Designing a minibinder for ribosomal protein bS18

A helical tyrosine, its ring able to pack against neighbours and its hydroxyl able to hydrogen bond, marks this site on the small ribosomal subunit protein bS18 from Dictyoglomus turgidum. Around it lie hydrophobic side chains and many positive charges. The binder is a helical protein of 94 residues.

Target sequence: MSNEKASTKAPKFAYPSKKKYCIFCSEKIDYIDYKNVERLKRFMTEKGKIIPRRISGNCARHQRQLSTAIKRARYMALLPYVVK

Starting binder: PSALEQARQILRNARRAYRDVRRAREAGASEEEIEDAEQFFTYVLLRGMPYIEGLGPSELHRRIIRLLMRIVGAEPEGIEEALRRAERYVEENQ

In silico complex, binder last:
Amino acid sequence: MSNEKASTKAPKFAYPSKKKYCIFCSEKIDYIDYKNVERLKRFMTEKGKIIPRRISGNCARHQRQLSTAIKRARYMALLPYVVK
Amino acid sequence: PSALEQARQILRNARRAYRDVRRAREAGASEEEIEDAEQFFTYVLLRGMPYIEGLGPSELHRRIIRLLMRIVGAEPEGIEEALRRAERYVEENQ
């Protein structure tokens, strides 16, 4: 999914089409980088738990990569183990 | 559009998706159909957040994102309350 930020104003958020809901597949992301902390945070609760596939809609491959990336980011002190 | 205008649009779209979740549950749809509707509901919220983040870092932007993430992380019985809380915040900060 390309960014359409050619203008100075962001477009209004429109109702998305109903497709496969893995965000990573839809954005054609082959590898989830543990250093991209903001992306990882979108898949964690306030308490620091990883949002399960049932809720996120991520495919099995990307969910496994996401879990690994979050574990690595925690080990490298890029993410907290406890989110208050 | 402002962060509040984008948040309002995200919440309207999330409400629309959530009505499909409730409709499926009330109709006795299969577990698979209900899960599909729930995943789409979450997808709507996740796809909307960049539309706020792109408007700049501020306390207002962070607060809105936090409220939206609370909806994403809510247990099924808490989703309505999380939606109402976010909607009230947006309304009160117009």
């Amino acid at each position: 999914m390309s960014n359409e930020k050619a203008s100075t104003k962001a477009p209004k958020f429109a109702y998305p089409s109903k497709k496969k809901y893995c965000i990573f597949c839809s954005e054609k992301i082959d590898y989830i980088d543990y250093k991209n902390v903001e992306r990882l945070k979108r898949f964690m609760t306030e308490k620091g738990k990883i949002i399960p596939r049932r809720i996120s809609g991520n495919c099995a491959r990307h969910q496994r990569q996401l879990s690994t990336a979050i574990k690595r980011a925690r080990y490298m002190a890029l993410l907290p183990y406890v989110v208050k | 559009p402002s962060a509040l205008e984008q948040a309002r649009q995200i919440l309207r779209n999330a409400r629309r998706a959530y009505r499909d979740v409730r409709r499926a549950r009330e109709a006795g749809a299969s577990e698979e159909e209900i899960e599909d509707a729930e995943q789409f509901f979450t997808y709507v919220l996740l796809r909307g957040m960049p539309y706020i983040e792109g408007l700049g870092p501020s306390e207002l932007h962070r607060r809105i994102i936090r409220l939206l993430m609370r909806i994403v992380g809510a247990e099924p019985e808490g989703i309505e309350e999380a939606l109402r809380r976010a909607e009230r915040y947006v309304e009160e900060n117009q």

All structures and binding effects described here are computed, and none has been measured. Every replacement is made in the binder, and each candidate is compared with the current lead, at first the starting design.

Binder Glu53, on helix 2, forms a salt bridge with target Arg42. Imagine a candidate that differs only by E53R: how would its affinity compare? It is predicted to be lower, and the model cannot place the binder reliably. Reversing the charge probably turns an attraction to that arginine into a repulsion.

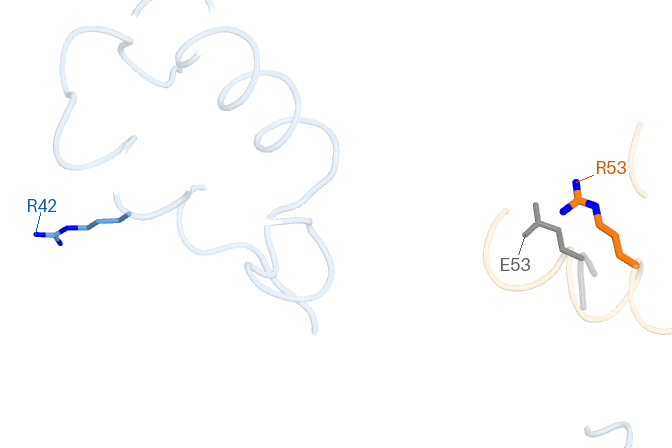
E53R beside target Arg42, with the old side chain in gray, the new one in orange and target residues in blue. These views use one predicted model apiece and draw its polar contacts as dashes; some don't hold up in repeat predictions, and the text doesn't count them.

Binder Asn13, on helix 1, rests against target Phe13 and Tyr15, while Tyr51, on helix 2, lies along target Pro11, Lys12 and Phe13. What affinity change is expected for N13D/Y51H? A decrease, with no dependable model of the complex. A charge beside aromatic rings or a smaller ring at position 51 could be responsible, and the pair cannot be separated.

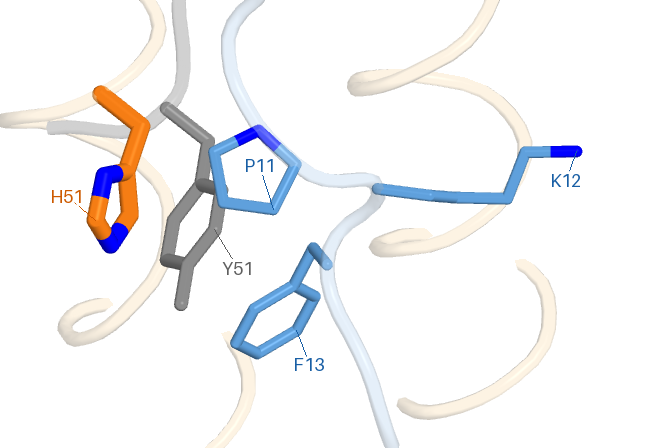
Y51H overlaid on the lead's pose, with target Pro11, Lys12 and Phe13.

Binder Gln9, on helix 1, only grazes target Phe13, and Glu35, on helix 2, leans on target Arg54. Does Q9L/E35D reduce the predicted affinity? Yes, and the binding geometry becomes uncertain. The shorter aspartate may fall short of the arginine, though the leucine could also contribute.

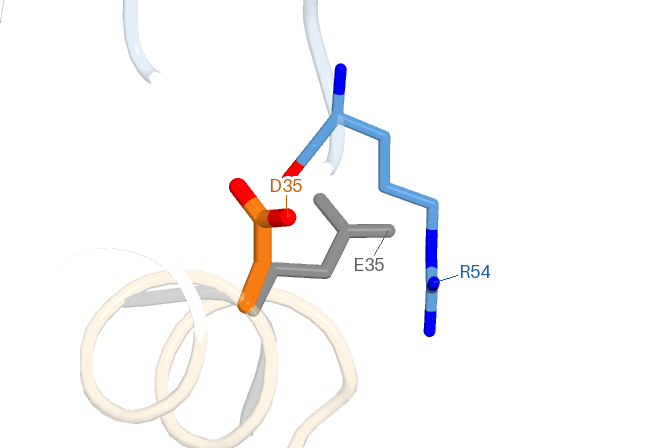
E35D overlaid on the lead's pose, with target Arg54.

Binder Tyr43, on helix 2, nestles against target Pro16, Tyr21 and Ile23. If Y43W were made, would you expect a stronger or weaker binder? The prediction is weaker, with no trustworthy placement. Tryptophan keeps the aromatic character, but its double ring may be too broad for this spot, and it lacks the hydroxyl.

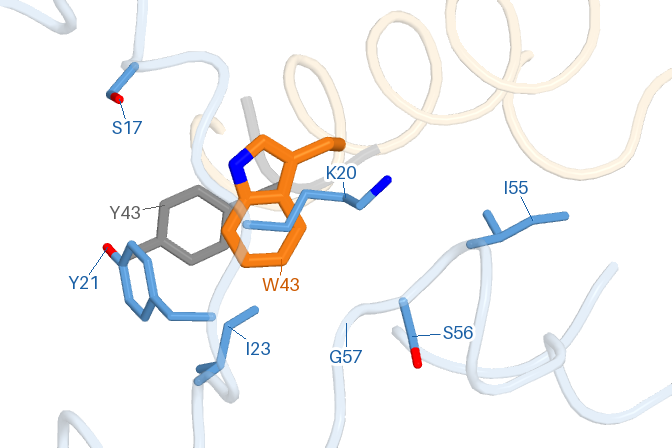
Y43W among target residues including Tyr21, Ile23 and Ile55.

Binder Gln6, on helix 1, hydrogen bonds to the backbone of target Pro11 and Phe13, the same stretch that binder Tyr51 covers. How would a candidate carrying Q6E/Y51K compare? Its computed affinity is lower and its pose unresolved. Glutamate cannot donate a hydrogen bond as glutamine does, and lysine brings positive charge near target Lys12, so either might be costly.

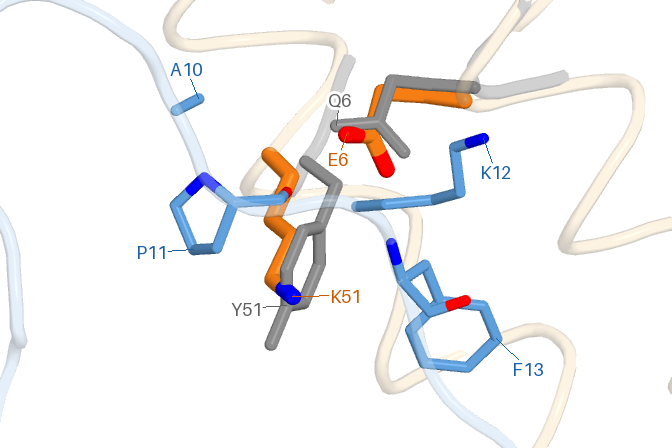
Q6E/Y51K overlaid on the lead's pose, with target Ala10, Pro11, Lys12 and Phe13.

Binder Val44, on helix 2, touches target Phe13 and Pro16, adjoining the patch under binder Tyr51. What change is expected from V44M/Y51N? Predicted affinity falls, and no clear binding mode emerges. Methionine may crowd a space that suits valine, or asparagine may cover too little of the target.

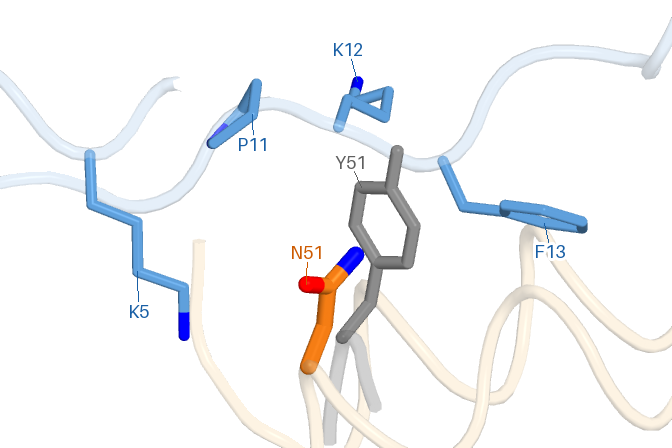
Y51N overlaid on the lead's pose, with target Pro11, Lys12 and Phe13.

Binder Asp36, on helix 2, both touches and hydrogen bonds to target Tyr21. Does replacing it along with Tyr51, in D36F/Y51E, reduce the modelled affinity? It does, and the docking is again uncertain. Phenylalanine cannot make that hydrogen bond, and glutamate gives up the ring against target residues 11 to 13. Each Tyr51 replacement so far has come with a second change, so its own cost remains unknown.

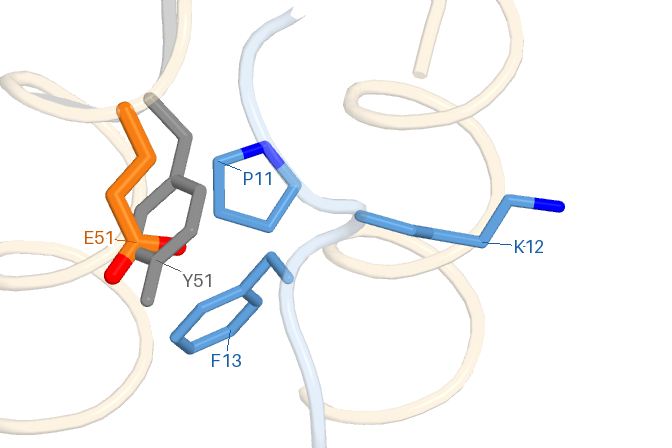
Y51E overlaid on the lead's pose, with target Pro11, Lys12 and Phe13.

Binder Arg16, on helix 1, lies against target Tyr15, and Phe40, on helix 2, contacts target Tyr15, Pro16, Lys18 and Tyr21. Would R16I/F40H make a stronger or weaker binder? A stronger one, by the prediction, and this candidate becomes the current lead. The binder shifts: Ile16 has no lasting contact, and His40 touches only target Tyr21. Binder Gln6 loses its backbone hydrogen bonds, and Ile10 leaves target Phe13. These losses do not explain the gain. Removing a positive charge may help against so basic a target, but neither replacement can be credited alone.

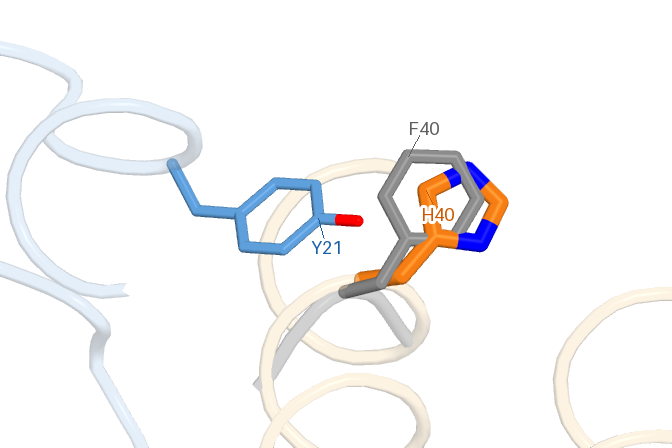
F40H beside target Tyr21, with the earlier binder overlaid on the candidate's pose.

On helix 2, binder Glu38 forms a salt bridge with target Arg54, and Thr42 sits against target Ile55, hydrogen bonding to its backbone. Imagine adding E38K/T42D to the current lead: how would affinity compare? It is predicted to be much lower, with no reliable pose. Lysine would face a like charge, and aspartate would press a carboxylate against a hydrophobic residue. Either could account for the drop.

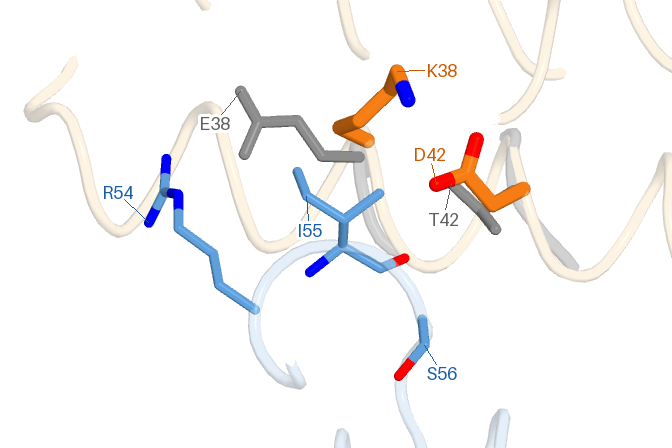
E38K/T42D overlaid on the lead's pose, with target Arg54, Ile55 and Ser56.

Binder Asp36 retains its hydrogen bond to target Tyr21 in the current lead. What is the expected affinity change for D36W alone? A large decrease, and the model no longer settles on a complex. A small hydrogen bond acceptor seems to suit this position better than a bulky ring, which also removes a negative charge near target Lys20.

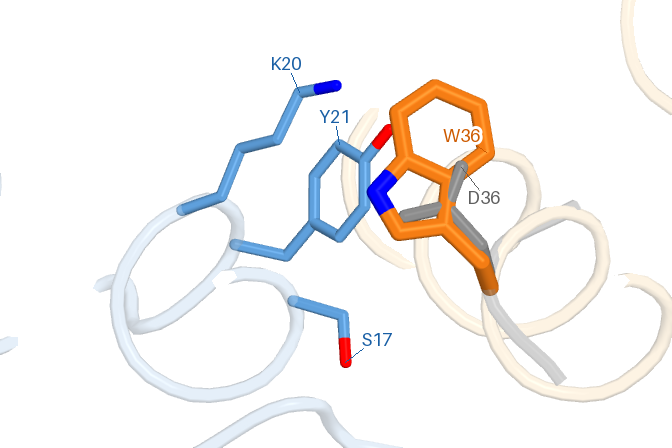
D36W overlaid on the lead's pose, with target Ser17, Lys20 and Tyr21.

D36E/R47N changes that same partner of target Tyr21, along with binder Arg47 on helix 2, which now just brushes target Ile23. Does it reduce the predicted affinity? Yes, sharply, leaving the pose in doubt. Glutamate preserves the charge but reaches farther, so exact length may matter at position 36. The loss of Arg47 is an alternative explanation.

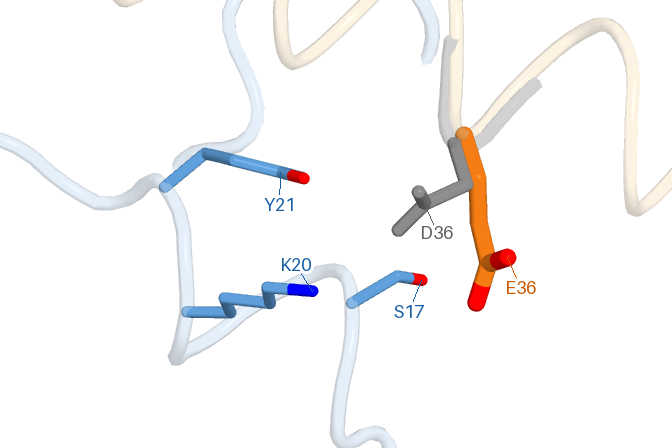
D36E overlaid on the lead's pose, with target Ser17, Lys20 and Tyr21.

Binder Asn13 has no persistent contact with the target in the current lead. With N13Y, would you call the result stronger or weaker? Neither: predicted affinity is comparable, and the lead stands. The pose moves, and the new tyrosine settles against target Phe13, Ala14 and Tyr15. Binder Pro1 meets target Lys12 again, and Gln6 recovers its backbone hydrogen bonds. Extra contact brings no evident benefit here, perhaps because ordering this end of the target costs about as much as it returns.

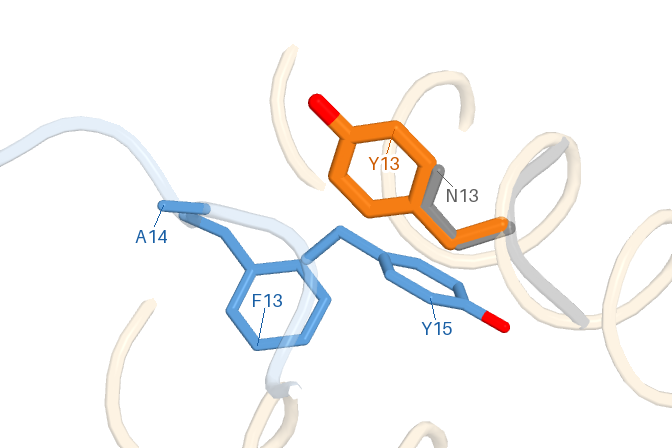
N13Y beside target Phe13, Ala14 and Tyr15, with the lead overlaid on the candidate's pose.

Binder Arg25, on helix 1, sits near the like charge of target Arg54, and Ile65, on helix 3, lightly touches target Arg42. How would a candidate with R25D/I65Y compare? Its computed affinity is far lower, and its placement is unreliable. Charge alone would seem to favor the aspartate, so the contacts offer no clear explanation. The tyrosine may crowd the interface, or either replacement may disturb the binder's fold.

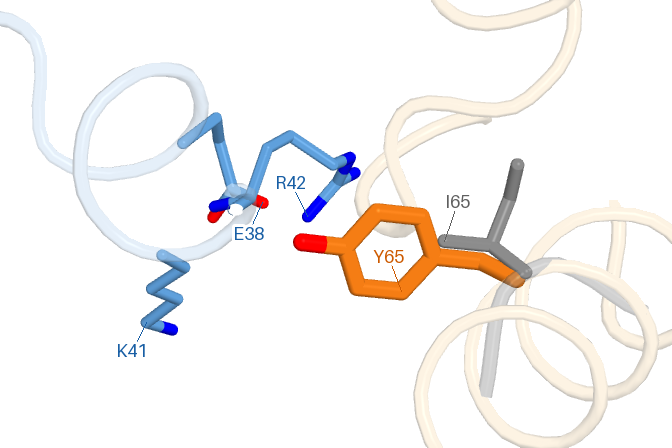
I65Y overlaid on the lead's pose, with target Glu38, Lys41 and Arg42.

Binder Leu46, on helix 2, fits against target Ile23, Arg42 and Phe43. What change is expected from L46V? A steep fall in predicted affinity, with no convincing complex. Valine is also hydrophobic, but it probably reaches too short a distance into this patch, and its early branching is less comfortable in a helix.

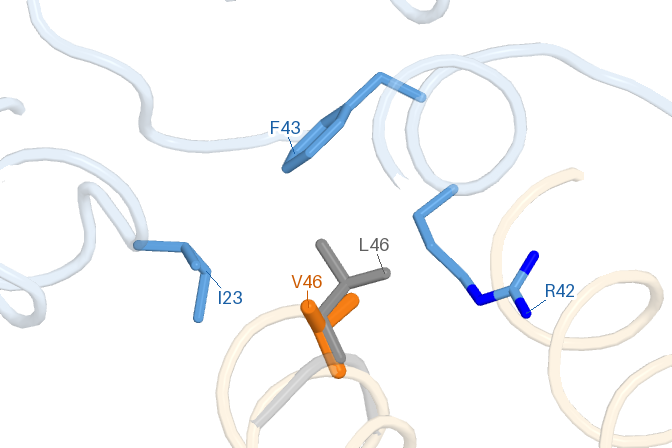
L46V overlaid on the lead's pose, with target Ile23, Arg42 and Phe43.

Binder Pro50, on helix 2, makes no steady contact with the target. Does P50N reduce the predicted affinity? No, it raises it greatly, and this candidate becomes the current lead. Asn50 hydrogen bonds to target Glu27 and Arg42, a pairing that suits an amide, which can both donate and accept. Nearby, binder Tyr43 gains a hydrogen bond to target Ser26 and Arg47 settles onto target Ile23. Binder Met49 now touches target Arg42, while Leu46 leaves it. The new polar bonds probably drive the gain, and removing a proline may also relax the helix.

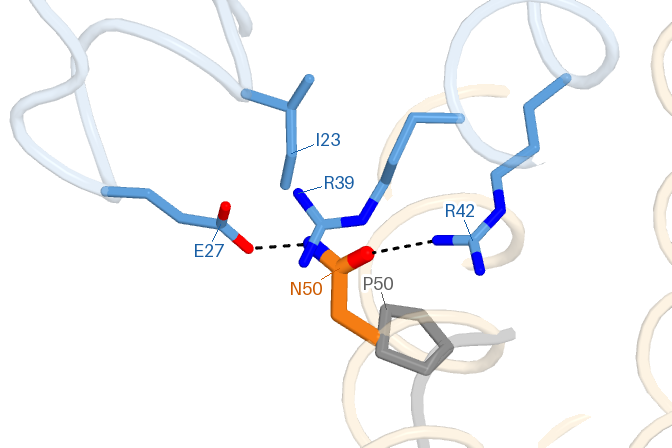
P50N with target Ile23, Glu27, Arg39 and Arg42.

Binder Asn50 now bridges target Glu27 and Arg42. If N50Q were made, would the binder be stronger or weaker? Much weaker, according to the prediction, and without a well-defined pose. Glutamine has the same amide and likewise avoids proline, so its extra methylene probably carries the amide out of position. Freeing the helix seems insufficient without the right reach.

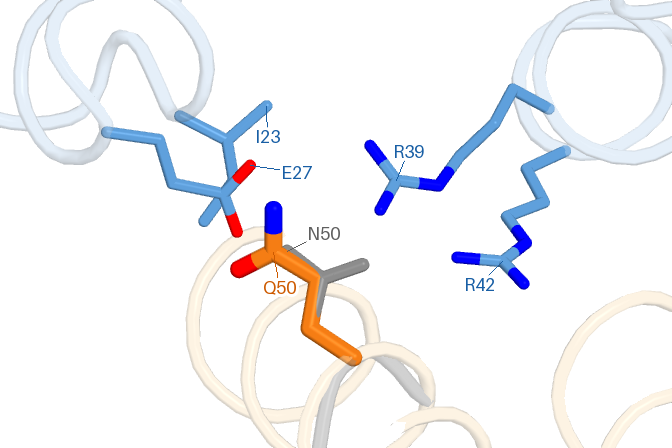
N50Q overlaid on the lead's pose, with target Ile23, Glu27, Arg39 and Arg42.

The best design overall carries R16I/F40H/P50N. It is predicted to bind far better than the starting design, and its interface is modelled with confidence.

Final binder: PSALEQARQILRNARIAYRDVRRAREAGASEEEIEDAEQHFTYVLLRGMNYIEGLGPSELHRRIIRLLMRIVGAEPEGIEEALRRAERYVEENQ

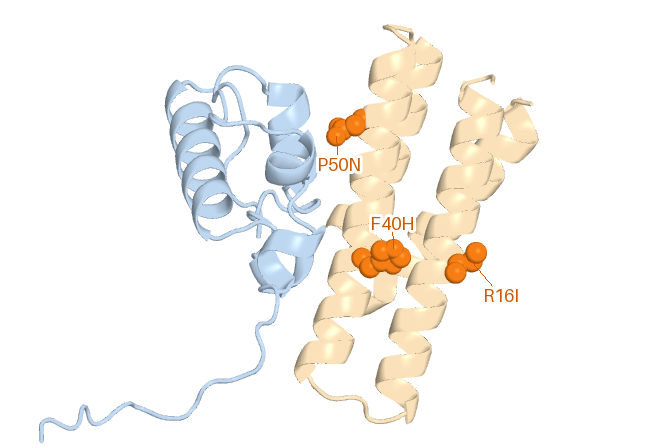
The final complex, with the target in pale blue, the binder in pale orange and the side chains changed by R16I/F40H/P50N as orange spheres.

The predictions favor an interface carried by helix 2 of the binder. Around target Tyr21, they favor a short acid at binder position 36, which also pairs with target Lys20 in the final model, and tyrosine at 43, which reaches target Ile23 and Ser26. His40 also touches Tyr21, though its benefit is seen only together with Ile16. Binder Gln39 and Thr42 hydrogen bond to the backbone of target Arg54 and Ile55, respectively, but neither is tested alone.

Farther along the helix, the models prefer leucine at binder position 46 against target Ile23 and Phe43, asparagine at 50 between target Glu27 and Arg42, and glutamate at 53 facing target Arg39 and Arg42. They argue against larger rings at 36 and 43, a shorter side chain at 46, a longer amide at 50 and a positive charge at 53. Added contact with the target's N-terminal stretch earns no predicted advantage, so side chains of the right length and charge along helix 2 appear to matter most.